Nanobody design against AP complex subunit sigma

The target is AP complex subunit sigma, from Eumetazoa: MLKFILLVNKQGQTRLAQYYEHPEHDRVSVERDIIRKCLAREDNQCSFLEYKNFKLVYRRYASLYFIVGVDHTENELAILELIHNIVETYDKYFDKVCELDIMFNLDKAYMILEEMVMNGRIVEMNQNRILLPIRVMDQATQ

The starting nanobody, numbered sequentially along its chain, is: QVQLVESGGGLVQAEGSLRLSCLVSGDIFSYGKLGWYRQAPGKQREFVARIYDEDDIYYADSVRGRFTISKDNSKKTLYLQMGSLQPEDTAVYYCRLYYYPRYWGQGTQVTVSS

This is the structural model for those sequences.
């Protein structure tokens, strides 16, 4: 199962944090350490990292790092595919996503993730089905 | 309070070059997502280029390879270097700030003669 999804800028600042498990005692310290370890790695290094009792899968896309924490039951390659699909879905909605799009549309960024992942499980990967309820909501609030 | 002031438009012959500038007043330029749009008579406003930082630069297919977007944080200025201009590039060019607030400049006219 997924434990969390983090969107972090190139300076290590968290722009979105979605947790699917109750946070550990010192979430701020653990999150900071995770971000530091992922951002310190070179582009040619493996996108997988063991961290304490779980796994990290991460990718950089333009101005953002996507960092996913998962338990040992998850397939890392499936999580890389999830990250790619999150990026493509955000690109489709925001027209090439950058960190400011997340900051100023945090509600929409969370809604997209909630269509894709529920209670730490991937429930939808079809970008058109993911975006349909969000676009219907955008039309209704115009 | 934010203001966007475009300059550098004018009349130029086909195959010519022109550099557009957009001066951004306010505290947000260094972190801003900025872009250029254009509107020809009788057409809808269309995307030309946008920039957030060196990793987030995008162009419309019709201008890729001919136009270069850049920004100078010290001068708080967005640029559009336009080369190999054609009559089809004739339009009013608008600077856009995407956030805080979402804002358009007044526009600058570019006319490319045959």
């Amino acid at each position: 199962m997924l434990k969390f999804i983090l969107l972090v800028n190139k300076q290590g600042q968290t722009r979105l944090a979605q947790y699917y498990e109750h946070p550990e005692h010192d979430r701020v310290s653990v999150e900071r350490d995770i971000i530091r370890k992922c951002l310190a790695r070179e582009d040619n290094q493996c996108s997988f990292l063991e961290y304490k009792n779980f796994k990290l899968v991460y990718r950089r896309y333009a101005s953002l790092y996507f960092i996913v924490g998962v338990d040992h039951t998850e397939n890392e390659l499936a999580i890389l595919e999830l990250i790619h699909n999150i990026v493509e879905t955000y690109d489709k909605y925001f027209d090439k996503v950058c960190e400011l799009d997340i900051m100023f549309n945090l509600d929409k960024a969370y809604m997209i993730l909630e269509e894709m992942v529920m209670n730490g499980r991937i429930v939808e990967m079809n970008q058109n089905r993911i975006l349909l309820p969000i676009r219907v909501m955008d039309q209704a609030t115009q | 309070q934010v203001q966007l002031v475009e300059s550098g438009g004018g009349l130029v012959q086909a195959e010519g070059s022109l550099r557009l500038s957009c001066l951004v007043s306010g505290d947000i330029f260094s972190y801003g997502k900025l872009g250029w749009y254009r509107q020809a008579p009788g057409k809808q406003r269309e995307f030309v280029a946008r920039i957030y930082d060196e990793d987030d630069i995008y162009y419309a297919d019709s201008v890729r390879g001919r136009f270069t977007i850049s920004k100078d944080n010290s001068k708080k200025t967005l640029y559009l270097q336009m080369g190999s201009l054609q009559p089809e590039d004739t339009a009013v060019y608008y600077c856009r700030l995407y956030y805080y607030p979402r804002y358009w400049g007044q526009g600058t006219q570019v006319t490319v003669s045959s």

All structures and binding effects described here are computed predictions, however plausible, and none has been measured.

The first design is Y31I/Y58G/Y100R. In the starting nanobody, Y31 in CDR1 grazes target L100, Y58 in CDR2 lies against target K96, and Y100 in CDR3 rests on target F104. The result is a large predicted gain, and this design becomes the template, the best so far and the basis for further mutations. Each new residue touches the same partner only lightly. Elsewhere, binder K33 gains a hydrogen bond to the backbone of target F94 and packs against target D101, and binder F47 meets target D95, while binder D55 loses its salt bridge to target R60. Removing bulky rings may let the nanobody settle differently, but no single mutation can be credited here.

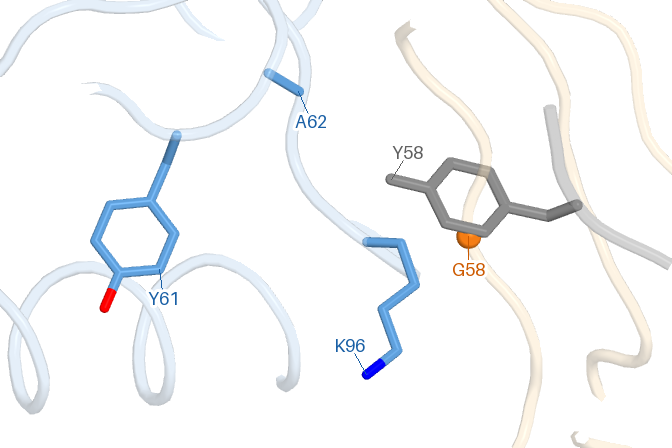
Y58G beside target Y61, A62 and K96, with the old side chain in gray, the new one in orange and target residues in blue. Each close-up shows one of several predicted models, with close polar atoms joined by dashes; a bond that most other predictions lack is treated as absent in the text.

Next comes I31L/D56L/Y99F. Binder I31 brushes target L100. D56 in CDR2 fits against target A62 and S63 and hydrogen bonds to S63, including its backbone. Y99 in CDR3 covers target L100, D101 and F104 and hydrogen bonds to D101 and N105. Predicted binding is greatly reduced, and no reliable complex emerges. Both D56L and Y99F remove hydrogen-bonding groups, but their effects cannot be separated from each other or from I31L.

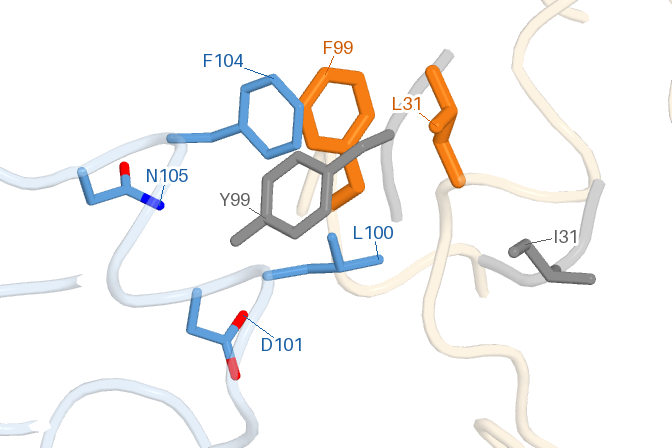
Y99F and I31L with target L100, D101, F104 and N105.

Y98L changes a CDR3 tyrosine that makes only slight contact with target D95. The design ranks far lower, with no dependable placement on the target. So faint a contact does not explain the loss; the ring may help to shape CDR3.

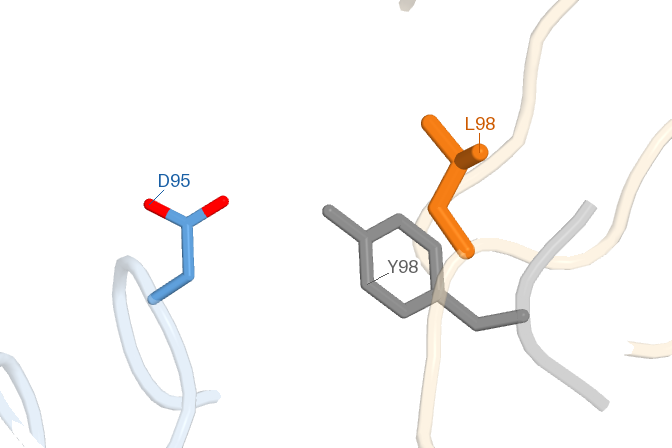
Y98L near target D95.

In Y52I/Y59G/R100A, binder Y52 in CDR2 lies across target S63, C98, E99 and L100 and hydrogen bonds to E99. Binder Y59 and R100 just reach target K96 and F104, respectively. A large predicted loss follows, and the binding mode becomes uncertain. Y52I is a natural suspect, since isoleucine supplies neither a broad ring nor a hydroxyl, but the other mutations could be responsible too.

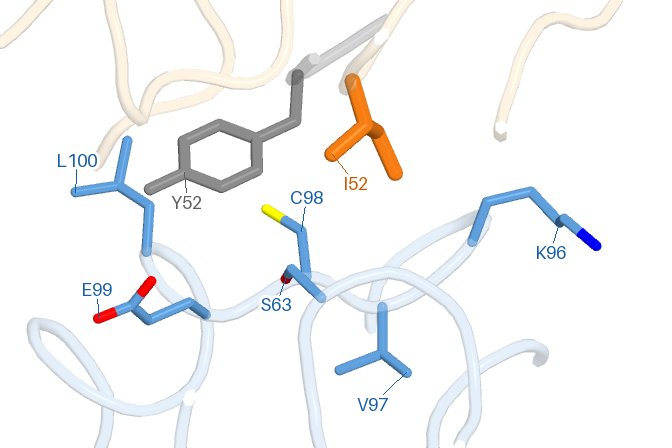
Y52I among target S63, K96, V97, C98, E99 and L100.

G32D places an acid in CDR1, where the glycine skims target L100. This design ranks far below the template and has no convincing docked structure. There may be no room for a side chain here, or the loop may need a backbone conformation that glycine adopts most easily.

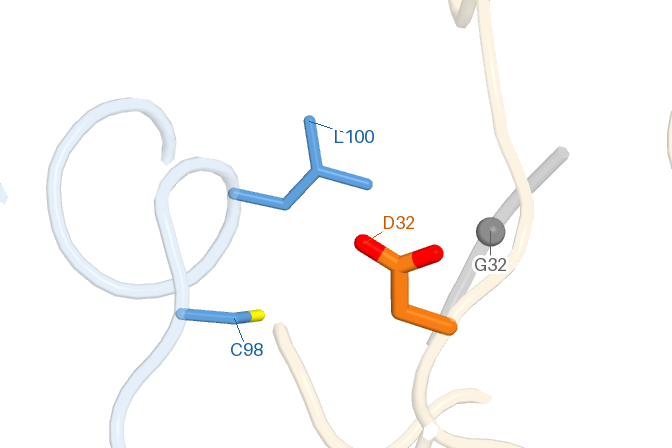
G32D next to target C98 and L100.

Y99L alters the binder tyrosine that covers target L100, D101 and F104 and hydrogen bonds to D101 and N105. Predicted binding is sharply reduced, leaving the complex poorly defined. Leucine is hydrophobic but lacks both the flat ring and the hydroxyl, so hydrophobicity alone seems insufficient against this patch.

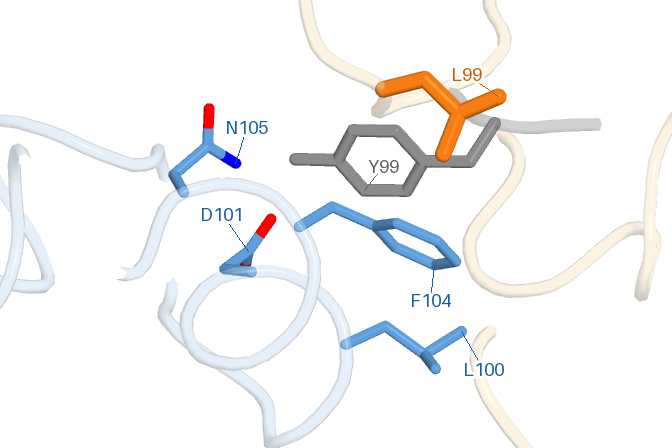
Y99L facing target L100, D101, F104 and N105.

E54D/G58Y/P101G shortens an acid in CDR2, restores the original tyrosine at 58 and removes a proline from CDR3. Binder E54 and P101 have no lasting target contact in the template, and G58 grazes target K96. The outcome is a large predicted loss, without a trustworthy binding geometry. The returning ring might crowd the target loop around K96, although this combination cannot establish that.

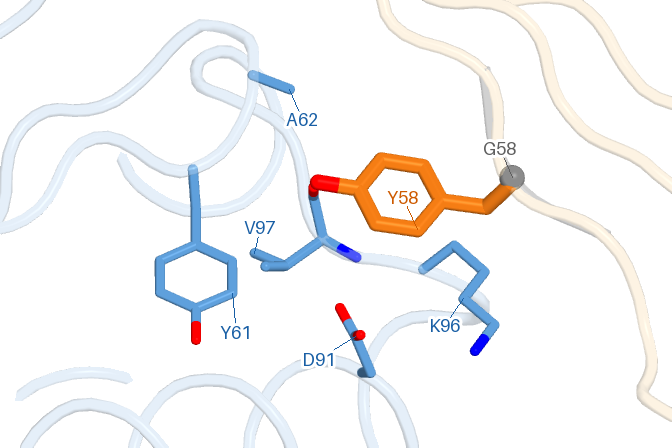
G58Y laid onto the template's pose, near target Y61, A62, D91, K96 and V97.

D56Y replaces the small CDR2 acid that sits against target A62 and S63 and hydrogen bonds to S63. The design ranks much lower and cannot be placed with confidence. Tyrosine can form hydrogen bonds too, but its hydroxyl is much farther from the backbone and probably cannot stand in for the short carboxylate.

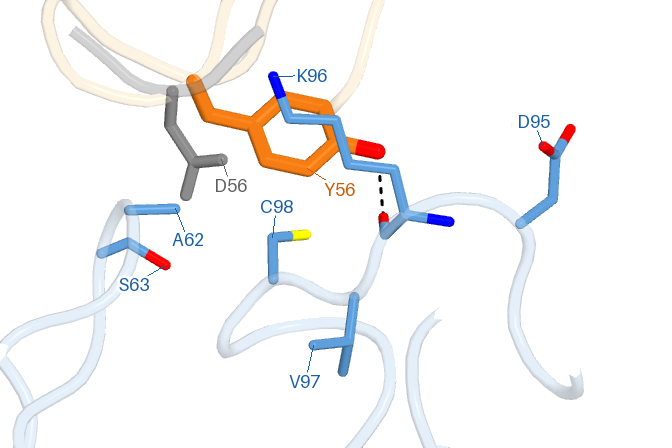
D56Y with target A62, S63 and the stretch from D95 to C98.

D56F puts a purely hydrophobic ring in place of the same aspartate, the partner of target A62 and S63. Predicted binding is again greatly reduced, with no settled complex. Together with D56Y and the combination containing D56L, this suggests that the target loop favors a compact polar partner over added hydrophobic surface.

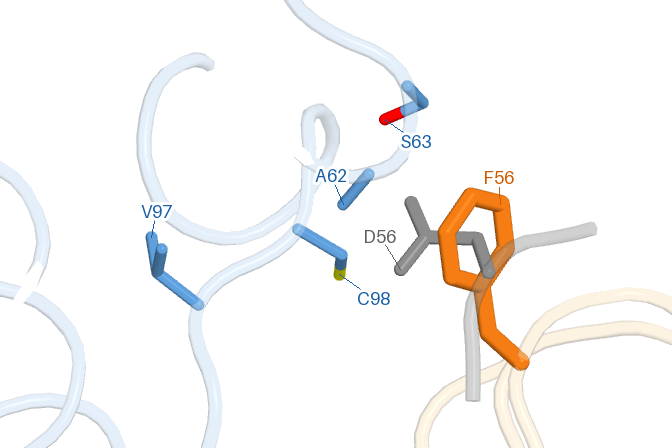
D56F with target A62, S63, V97 and C98.

G32A adds only a methyl group to the binder glycine at the edge of target L100. It brings a large predicted loss, and no clear binding mode remains. Because alanine fares poorly just as aspartate does, charge alone cannot be the explanation. Tight space or a need for glycine's backbone freedom fits both results.

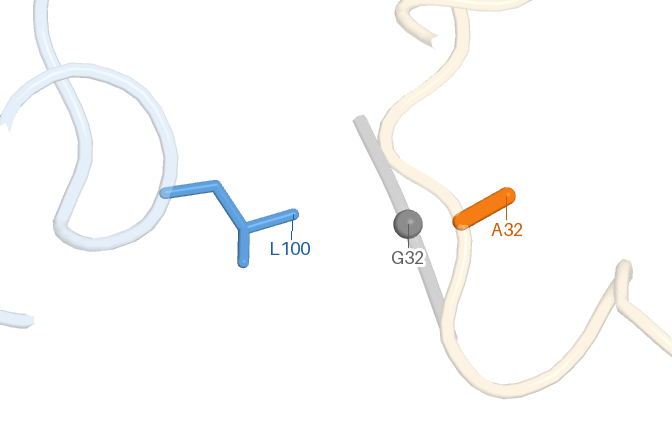
G32A laid onto the template's pose, beside target L100.

R102S shortens a CDR3 residue that has no persistent contact with the target. Predicted binding is improved, and the design becomes the new template. The serine makes no steady contact either, but other binder residues change partners. Y98 now packs against target F104 and hydrogen bonds to target N105, and framework Y37 meets target D95, while Y99 gives up its packing and hydrogen bond with target D101. The effect is probably indirect, with the smaller residue allowing CDR3 to sit differently. Hydrogen bonding between Y99 and D101 appears to be dispensable.

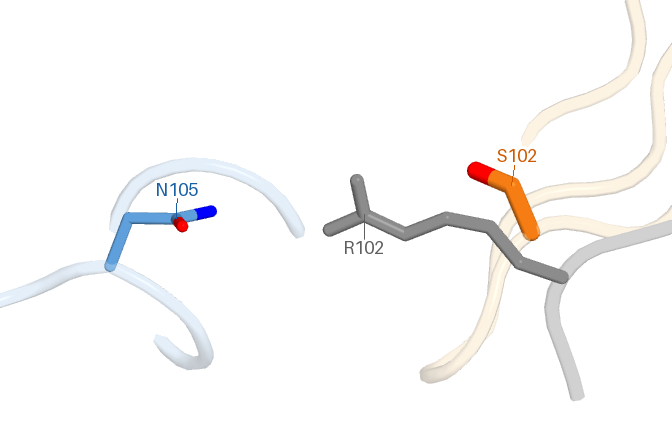
R102S near target N105.

G32A/Y98L/R100Y is built on this updated template. Binder G32 lightly touches target L100, Y98 lies against target F104 and hydrogen bonds to N105, and R100 now also rests on F104. The design ranks far lower and yields no credible complex. G32A and Y98L each gave a large predicted loss on the previous template, so either could account for this result, and little can be learned about R100Y.

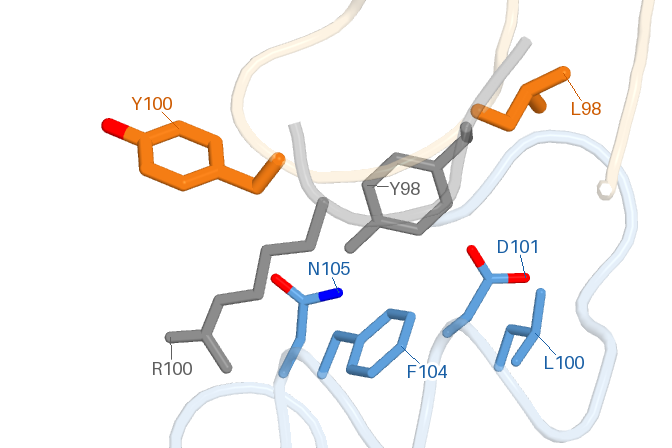
R100Y and Y98L laid onto the template's pose, with target L100, D101, F104 and N105.

I28T makes a CDR1 residue smaller and more polar, at a position with no steady target contact. Predicted binding is heavily reduced, and the nanobody's placement becomes unreliable. Interface contacts offer no explanation. The isoleucine may anchor CDR1 against the body of the nanobody.

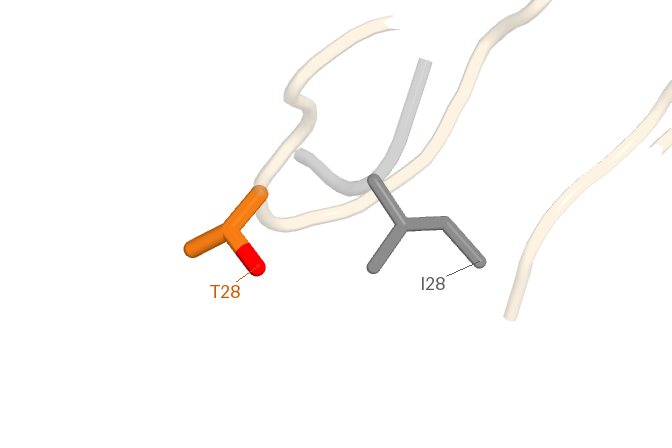
I28T laid onto the template's pose, with no target residue close enough to be drawn.

K33I replaces a CDR1 lysine that hydrogen bonds to the backbone of target F94, D95 and K96, lies against C98 and D101, and forms a salt bridge with D101. There is a large predicted loss, with no well-defined complex. Lysine's charged amino group suits a site lined with backbone carbonyls and a carboxylate. Isoleucine would leave those oxygens without their partner, which is the likely reason.

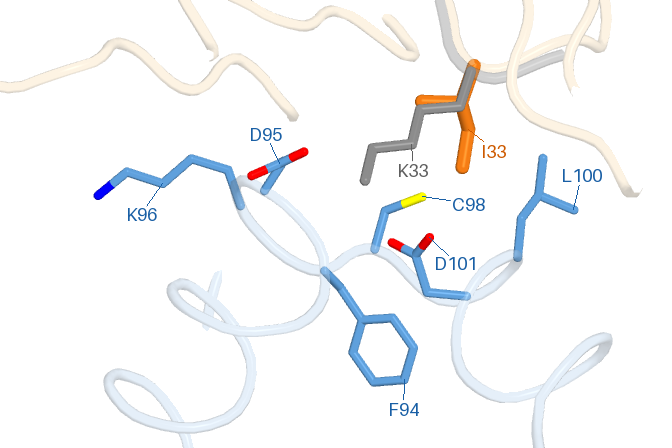
K33I laid onto the template's pose, among target F94, D95, K96, C98, L100 and D101.

R100Y, now on its own, returns the starting tyrosine to the position where binder R100 leans on target F104. It ranks far below the template, and its binding geometry is uncertain. An aromatic pair might seem attractive, but arginine's flexibility, or its positive charge near target D101, may suit the site better. This hints that Y100R contributed to the first design's predicted gain, although the background has since changed.

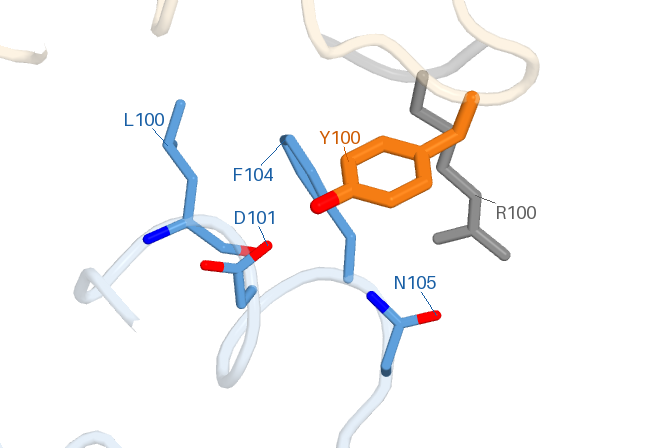
R100Y laid onto the template's pose, with target L100, D101, F104 and N105.

G32A/R100E/S102D combines the CDR1 alanine with two acids in CDR3. Binder G32 brushes target L100, R100 packs against target F104, and S102 has no regular partner. Predicted binding is greatly reduced, and no dependable arrangement is found. Added negative charge may be unwelcome near target D101, but G32A alone could explain the result.

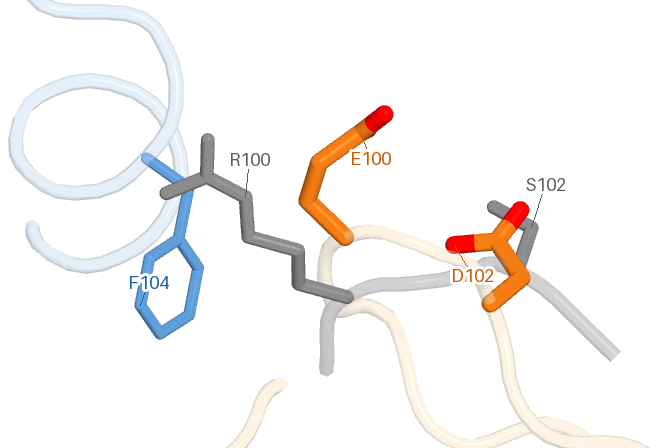
R100E and S102D near target F104.

P101G, previously part of a triple mutation, now alone replaces the CDR3 proline, which has no lasting contact with the target. The result is a predicted gain, and the mutation joins the template. The glycine also stays clear of the target, but binder Y98 adds packing against target L100. A freer backbone probably lets that ring lie more fully on the hydrophobic patch. The earlier loss with E54D/G58Y/P101G may therefore come from the other two mutations, though that design also still carried R102.

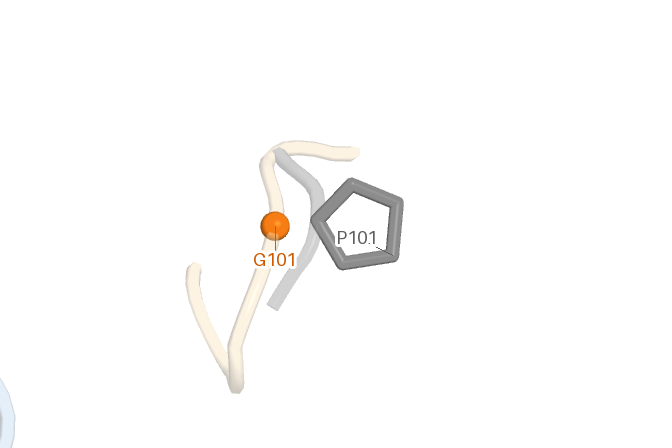
P101G, with no target residue near enough to be drawn.

This last template is the best design overall. It carries Y31I/Y58G/Y100R/P101G/R102S, ranks far higher than the starting nanobody and has a confidently predicted interface. Its sequence is: QVQLVESGGGLVQAEGSLRLSCLVSGDIFSIGKLGWYRQAPGKQREFVARIYDEDDIGYADSVRGRFTISKDNSKKTLYLQMGSLQPEDTAVYYCRLYYRGSYWGQGTQVTVSS

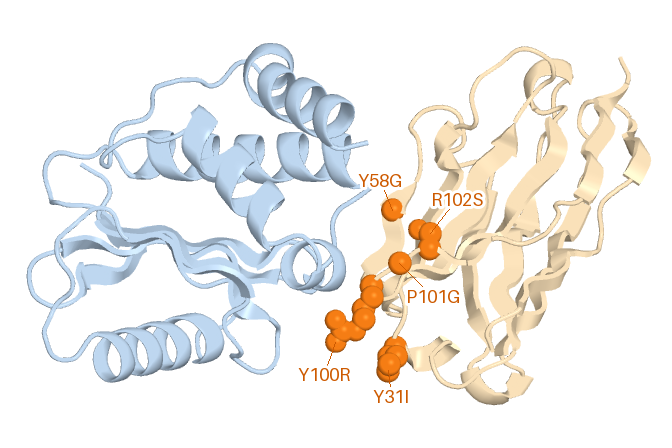
The final complex, with the target in pale blue, the binder in pale orange and side chains that differ from the start as orange spheres.

Against this target, the predictions favor a binder that combines precise polar contacts with aromatic packing. Binder K33 supplies a long, positive side chain to target D101 and the backbone from F94 to K96. Binder Y98 and Y99 cover the helical residues L100 and F104 of the target, with Y98 also hydrogen bonding to N105, and R100 is preferred to tyrosine beside F104. At target A62 and S63, the favored partner is the short, polar D56.

Other contacts in the final model are not tested individually. Binder Y52 spans target S63 and C98 to L100, and the acids D53 and D55 pair with target K10, with D55 again reaching R60. Binder Y37, F47 and R50 hold the target loop from D95 to V97. Binder R64 lies near the like charge of target K96, a possible weak point.

Away from the main contacts, the predictions favor keeping binder I28 and G32, and having glycine at 101 and serine at 102, probably because these residues shape the loops. They argue against even a small side chain at 32, bulky rings at 56, isoleucine in place of K33, and leucine in place of either Y98 or Y99.